# Designing a nanobody against a GCN5-related N-acetyltransferase

Target, a bacterial GCN5-related N-acetyltransferase: MKEIPTIQLDRLTLRPFSLEDASAVQDLAGDPYIAATTLYIPHPYEDGMAEDWIKTHAVNYHEGRSLELAIVHTEEKFLIGAICIGLNKMFDNGELAYWIGKPYKNNGYCTEAARGIIRYAFEQLDLNRVYARYLGKNPASGKVMKKLGMKYEGTLRQHVLKRGEYQDLIYYGLLKNEFFSENT

Starting nanobody, numbered sequentially along the chain: EVQLVESGGGLVQPGGSLTLSCAASGFRLSSFESAWYRQAPGKKRELVAGIDYDGDAFYMDSVKGRFTISRDNAKNSVYLQMNSLRAEDTAVYYCATALNFFFADDLENGLLWGQGTLVTVSS

Here is the predicted structure of the unmutated complex.
Amino acid sequence: MKEIPTIQLDRLTLRPFSLEDASAVQDLAGDPYIAATTLYIPHPYEDGMAEDWIKTHAVNYHEGRSLELAIVHTEEKFLIGAICIGLNKMFDNGELAYWIGKPYKNNGYCTEAARGIIRYAFEQLDLNRVYARYLGKNPASGKVMKKLGMKYEGTLRQHVLKRGEYQDLIYYGLLKNEFFSENT
Amino acid sequence: EVQLVESGGGLVQPGGSLTLSCAASGFRLSSFESAWYRQAPGKKRELVAGIDYDGDAFYMDSVKGRFTISRDNAKNSVYLQMNSLRAEDTAVYYCATALNFFFADDLENGLLWGQGTLVTVSS
């Protein structure tokens, strides 16, 4: 694989993280809302964790494990969130995952970023399919999946135990031919 | 450079003990979940034990009570203390770390792996 790309979109730039982003990542991802709505982001989000995470992105991309990008407002230059595709090269599929900083929710940023990385995944990474999963208590992710044209694929009932409460895990998927040919 | 290097494998008699070490470079192990896997000849690689970023350990039933996973953050290393070894524990042992905060550990190809260290239990 080549170097981690930069993807220019309408209002957003998807770019590699750098260590200068670490403070903003810790501030945004450290909000309890992010831990409650994601599966694996640590809480509390301690000093050094953002740096450690950022340092993994190049090797993960080079070795075909994931593409991980910062979501940045193009004009104002602030960090909005993170978006990535986990890669399964054996079967040409990818898992979409993301978080949007609490102050930046409900601006359409997630949908714009997701559409951009999905297009890159289908066109440049030759994936056949992208899927996503989210906790049942995070219905905002379901709205994003539907706006992207993703199809519901199932609910694993009470599949995750999070903070003492069982939650559903909901799956959506999108095929390459669905993304490109049926957007008229 | 980001890598894991295992050491401590060798030949040991049944009932014996051995400590495996896994040293990380390029990142702090304390930020991520790490685990030990093993692969016996002709078998699939299997999970043995894991430790999360909080230091909470978990074990497969086959090793529970005999093996202990631990992490030394100052040495940036994960260890597997193996006691009461049996012939069935003979395998190549691998250290693995999930270098991400987004994806489940059910994607084995999403893990960073060490080169492996051989443990042979025989009389």

All structures and binding outcomes here are computed predictions, not measurements.

## 1. R28D/D106Q

What happens when the binder takes R28D in CDR1 and D106Q in CDR3?

Prediction: The design is a poorer predicted binder, so the starting sequence stays. Binder R28 forms a salt bridge with target D52 and hydrogen bonds to the backbone of target D47 and G48. An aspartate might be repelled by this acidic patch, but the variant cannot be placed reliably. Binder D106 has no consistent contact, though its substitution may also matter.

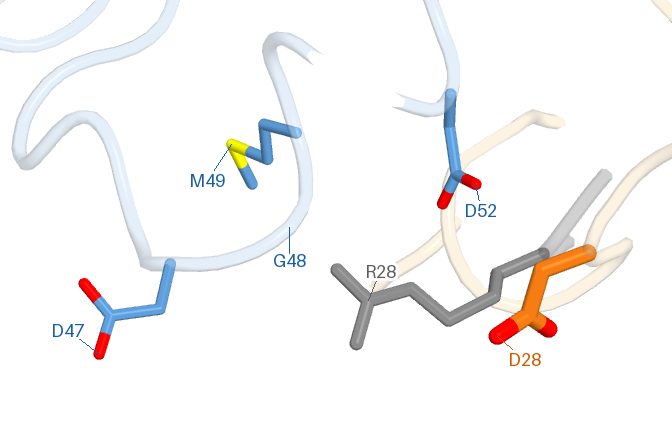
R28D near target D47, G48, M49 and D52, with the old side chain gray, the new one orange and target residues blue. Dashes in these pictures mark polar contacts in a single prediction; the text counts only contacts that most of the models share.

## 2. N100V/F102M

How does CDR3 respond to N100V/F102M?

Prediction: The pair is expected to hurt and is dropped. Binder F102 nestles among target W53, A82, C84, A97, Y98 and W99, while binder N100 only grazes target W53 and E68. Flexible methionine may fill the largely hydrophobic pocket less well than a ring, although there is no dependable model of this complex.

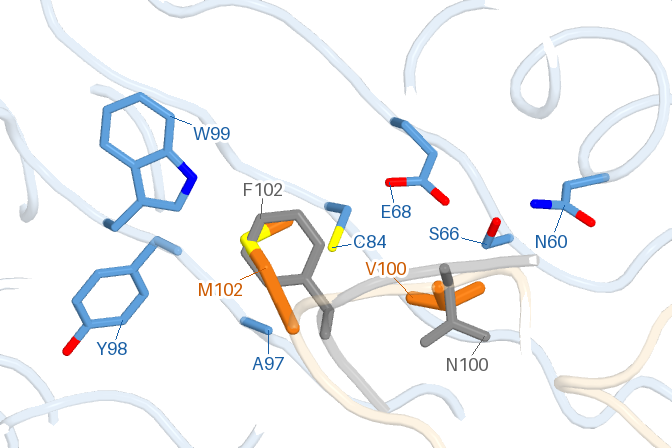
N100V/F102M with target N60, S66, E68, C84, A97, Y98 and W99.

## 3. L99S/G110Y

What comes of shrinking one CDR3 side chain and enlarging another with L99S/G110Y?

Prediction: This is predicted to strengthen binding and becomes the best design so far. Binder S99 keeps leucine's contacts with target T56, and its hydroxyl takes over from the backbone in bonding to target N60. Where glycine only brushes target R65, binder Y110 lies against target G86 and L87 and hydrogen bonds to the G86 backbone. Binder N100 also gains a hydrogen bond to target E68. Either substitution could be responsible.

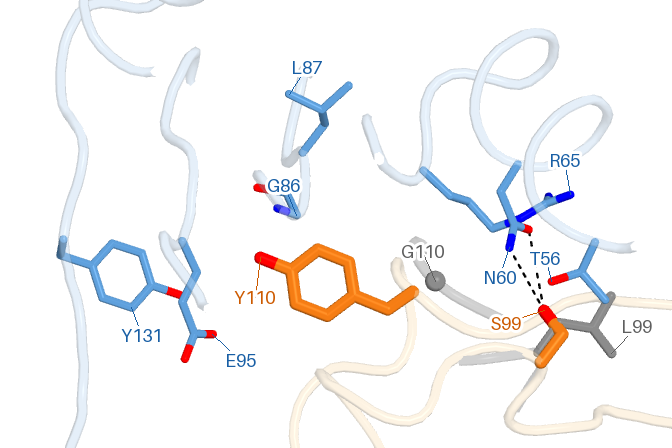
L99S/G110Y with target T56, N60, R65, G86 and L87.

## 4. N100H/N109Y/Y110N/L111Y

What does N100H/N109Y/Y110N/L111Y do in CDR3?

Prediction: By the model, this design is less likely to bind, and it is set aside. Binder Y109 meets target G86, L87 and E95, but binder N110 makes no lasting contact. The hydrogen bonds to the backbone of target G86 and L87 disappear, as does the one to target E68, which may outweigh a new bond to E95. Binder position 111 stays marginal.

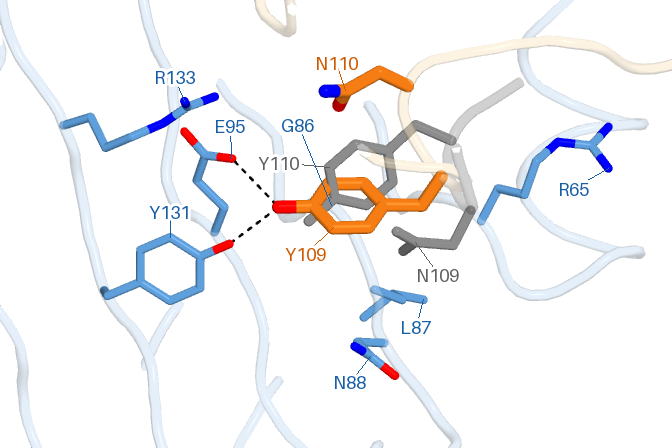
N109Y/Y110N with target G86, L87, N88 and E95.

## 5. F32T/D106F

What if F32T/D106F removes a ring from CDR1 and adds one to CDR3?

Prediction: Binding is predicted to weaken sharply, so neither is kept. Binder F32 rests against target helix residues D52, W53 and T56, a surface threonine may be too small to cover. Binder D106 only skims target Y40 and R133. With the variant's placement uncertain, the cause remains open.

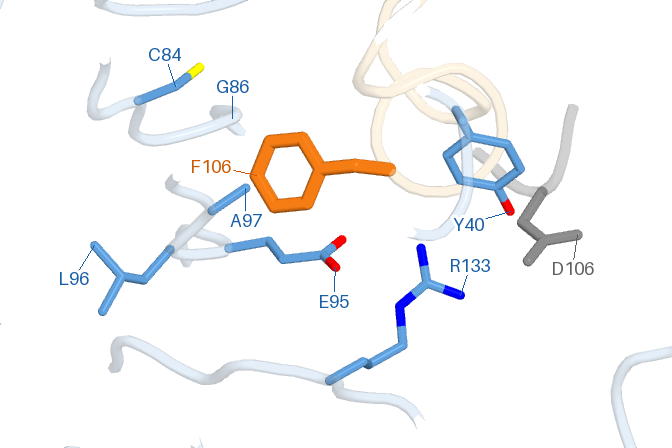
D106F laid onto the earlier design's pose, near target Y40, E95 and R133.

## 6. Y53R

How does Y53R in CDR2 fare?

Prediction: It gives a better predicted binder and is carried forward. The binder's tyrosine sits against target P42, whereas arginine hardly reaches target P42 and M49. Binder N100 also loses its hydrogen bond to target E68. These contacts do not explain the gain.

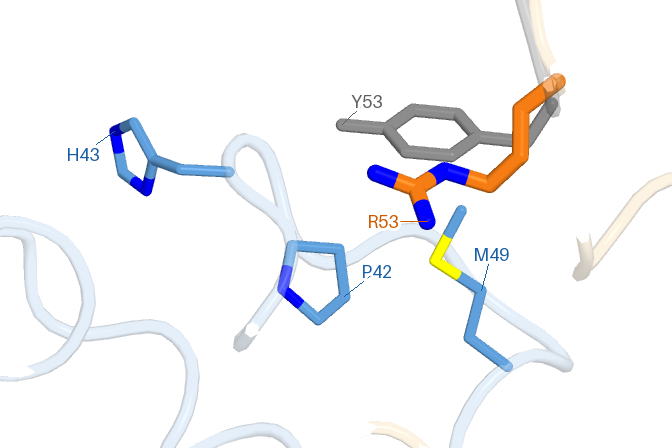
Y53R beside target P42, H43 and M49.

## 7. F102L

What is the effect of F102L alone in CDR3?

Prediction: It is expected to hurt greatly, and F102 stays. Leucine touches target I41, C84 and W99 but gives up the ring's contacts with target W53, A82, A97 and Y98, suggesting an underfilled pocket in this version of the loop. Binder D106 also ends up near target E95, where like charges may repel.

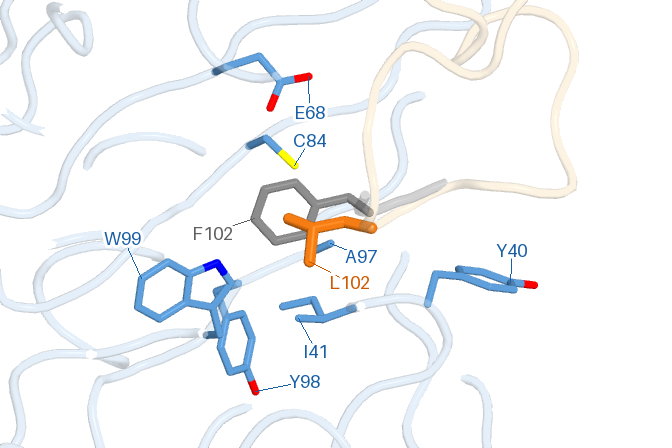
F102L among target I41, C84, A97, Y98 and W99.

## 8. G26A/R28K/F103I/Y110W

What follows from G26A/R28K/F103I/Y110W across CDR1 and CDR3?

Prediction: The design is a far poorer predicted binder and is discarded. Binder F103 lies across target strand residues C84, I85, G86, E95 and A97, and binder Y110 also touches G86. Branched isoleucine may fit this surface less well than a flat ring. However, the model finds no convincing arrangement, and the other changes, including those at the well-connected binder R28 and peripheral G26, could contribute.

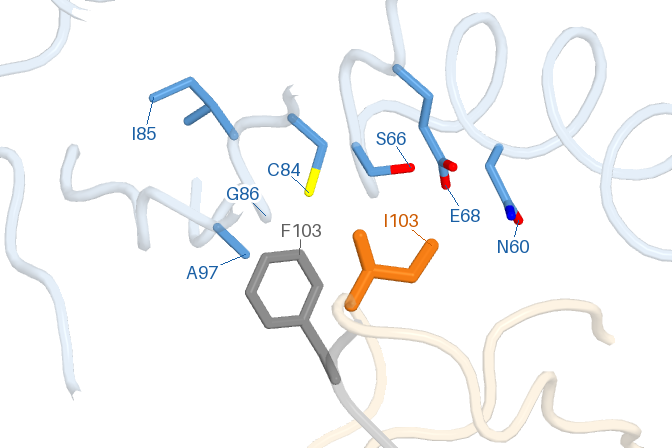
F103I with target C84, I85, G86 and A97.

## 9. F103V/Y110L

What if F103V/Y110L makes these two CDR3 residues aliphatic?

Prediction: This is predicted to diminish binding severely, so both rings remain. Each covers target G86, whose lack of a side chain plausibly leaves room for an aromatic face. Hydrophobicity alone seems insufficient at one or both positions, though the new contacts cannot be modeled with confidence.

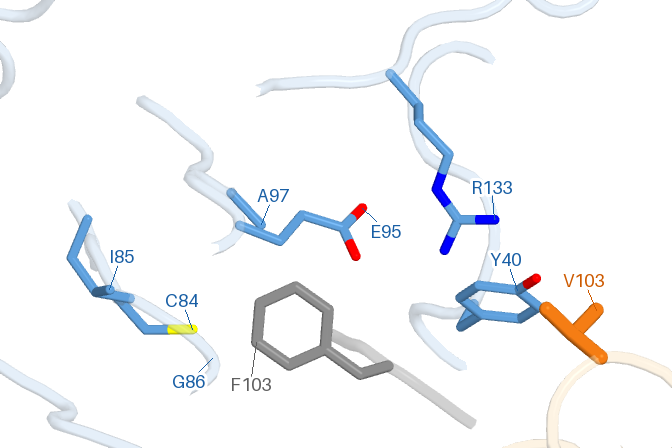
F103V laid onto the earlier design's pose, with target C84, I85, G86, E95 and A97.

## 10. R28G/F101Q

How does the binder fare with R28G/F101Q, in CDR1 and CDR3?

Prediction: It is more likely to bind, by the model, and both substitutions are kept. Binder Q101 retains phenylalanine's contacts with target P42, Y45 and W53, adding a hydrogen bond to Y45 and a backbone-to-backbone bond with target I41. Binder G28 loses the salt bridge to target D52 but keeps its backbone bond there. The new polar bonds may compensate, as may fresh contact between binder F27 and target T56.

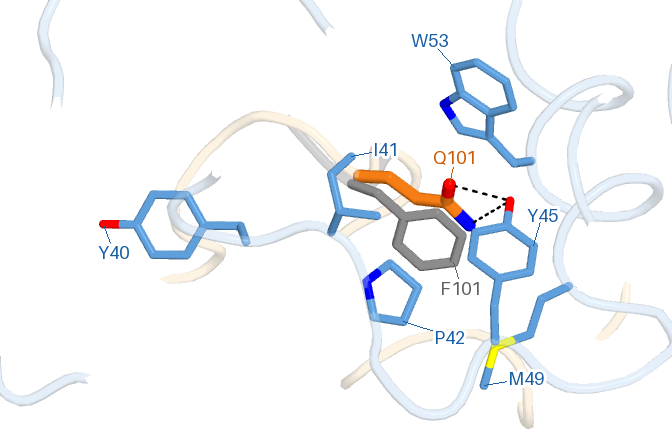
F101Q with target I41, P42, Y45, M49 and W53.

## 11. A104D

What does adding a charge to CDR3 with A104D do?

Prediction: It is predicted to weaken binding and is not adopted here. Alanine and aspartate both lean on target Y40. The carboxylate gains no partner, so it may pay for shedding water with nothing in return.

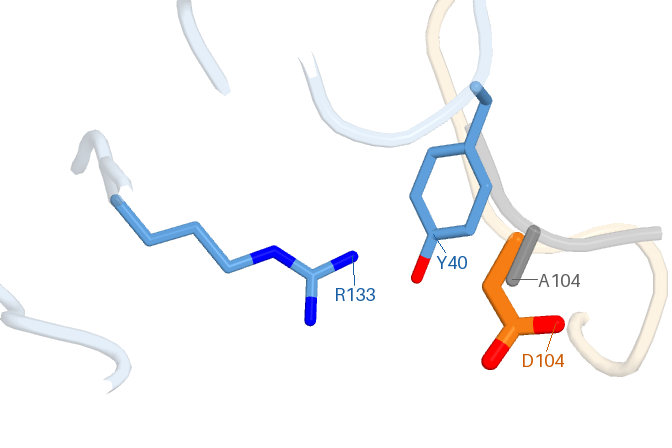
A104D near target Y40 and R133.

## 12. F27Y/L112D

What results from F27Y in CDR1 together with L112D in CDR3?

Prediction: By the model, the design is much less likely to bind, and the best design so far stands. Binder Y27 touches target D52 as well as T56, and binder D112 turns a glancing contact with target R65 into a salt bridge. Meanwhile, binder V2 and Y110 lose their packing against target V59 and G86, respectively, and binder S99 loses its hydrogen bond to target N60. These losses may outweigh the gains, even with new hydrogen bonds to target Y40.

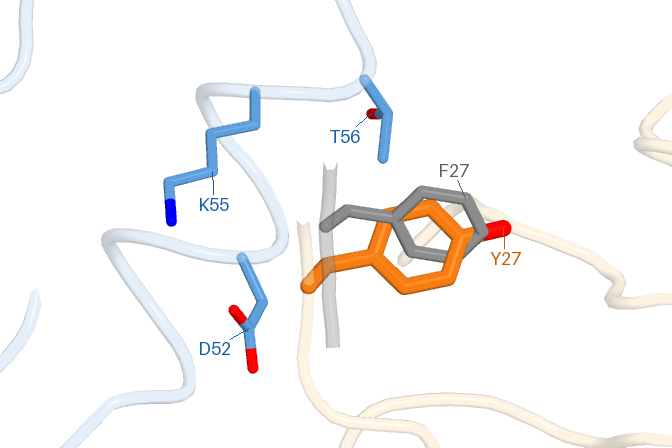
F27Y beside target D52, K55 and T56.

## 13. E33R/N100M

What does E33R/N100M, in CDR1 and CDR3, bring?

Prediction: The pair is predicted to boost binding greatly and is carried forward. Binder N100 scarcely meets target W53 and E68, whereas the longer methionine settles against target R65 and S66. Binder Q101 gains a hydrogen bond to the backbone of target M49. Added packing is a plausible cause. Binder position 33 has no stable contact before or after, but its charge reversal could act indirectly.

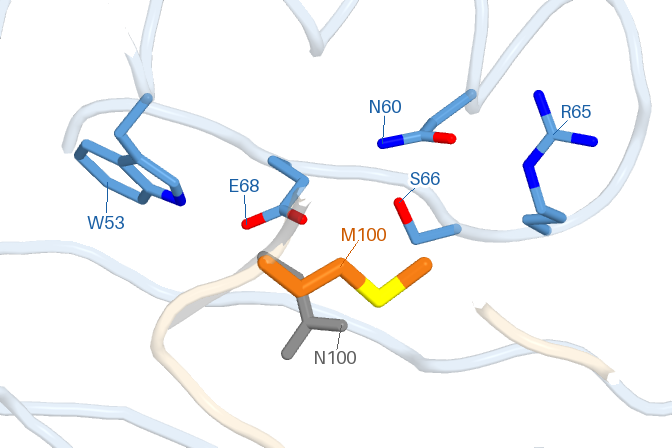
N100M with target W53, N60, R65, S66 and E68.

## 14. Q101L/F102L/A104D/D105P

What happens when Q101L/F102L/A104D/D105P rewrites the middle of CDR3?

Prediction: The set is expected to help and gives the best design so far. Binder L101 trades glutamine's hydrogen bonds for nonpolar contact with target M49 and W53. Binder L102 now keeps all the ring's contacts except target A82. Binder D104 forms a salt bridge with target R133, and binder P105 joins it against target Y40, where D105 has no regular contact.

F102L and A104D are each predicted to hurt when made alone in earlier designs. Proline may reshape the loop to suit them, but no design isolates that effect.

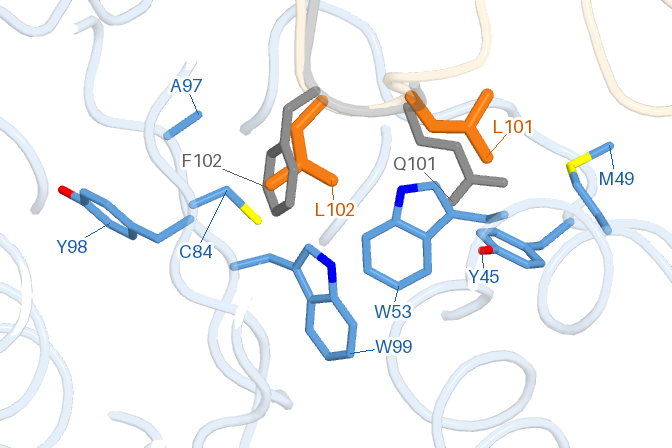
Q101L/F102L with target M49, W53, C84, A97, Y98 and W99.

## 15. S31G/F32H

How does CDR1 respond to S31G/F32H?

Prediction: The result is a poorer predicted binder and is dropped. Glycine lacks the hydroxyl with which binder S31 bonds to target D52. Binder H32 only grazes target D52 and W53 and loses phenylalanine's contact with target T56. Together they probably loosen the hold on this helix.

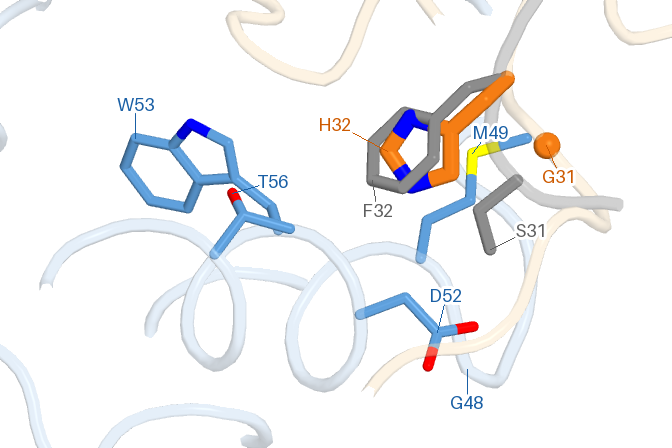
S31G/F32H with target M49, D52, W53 and T56.

## What this target wants from a binder

Design 14 is the best overall, a far better predicted binder than the start, with a confidently modeled interface. It carries R28G/E33R/Y53R/L99S/N100M/F101L/F102L/A104D/D105P/G110Y.

Final sequence: EVQLVESGGGLVQPGGSLTLSCAASGFGLSSFRSAWYRQAPGKKRELVAGIDRDGDAFYMDSVKGRFTISRDNAKNSVYLQMNSLRAEDTAVYYCATASMLLFDPDLENYLLWGQGTLVTVSS

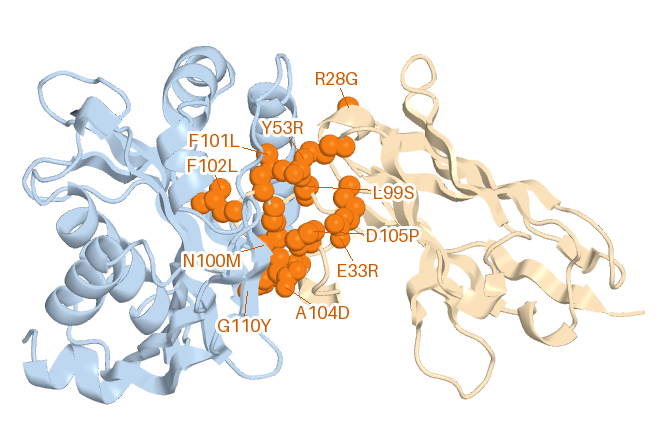
The final complex, with the target pale blue, the binder pale orange and side chains that differ from the start as orange spheres.

The predictions favor a hydrophobic center in CDR3: methionine at 100 against target R65 and S66, leucine at 101 against target M49 and W53, and phenylalanine at 103 over the target strands. Position 101 also accepts a hydrogen-bonding glutamine. Position 102 needs to fill the pocket by target W53 and W99, which leucine manages only in the rewritten loop.

Around this center, they favor binder S31 and an aromatic F32 on the target's D52 helix, a small polar S99 by target N60, and binder N109 and Y110 by target L87 and G86. An acid at binder 104 is favored in the design where it reaches target R133.

The predictions argue against designs that replace binder F32, F103 or Y110, although each was changed only alongside other substitutions. They also discourage unpaired charges against the target, and new salt bridges that come at the cost of established contacts.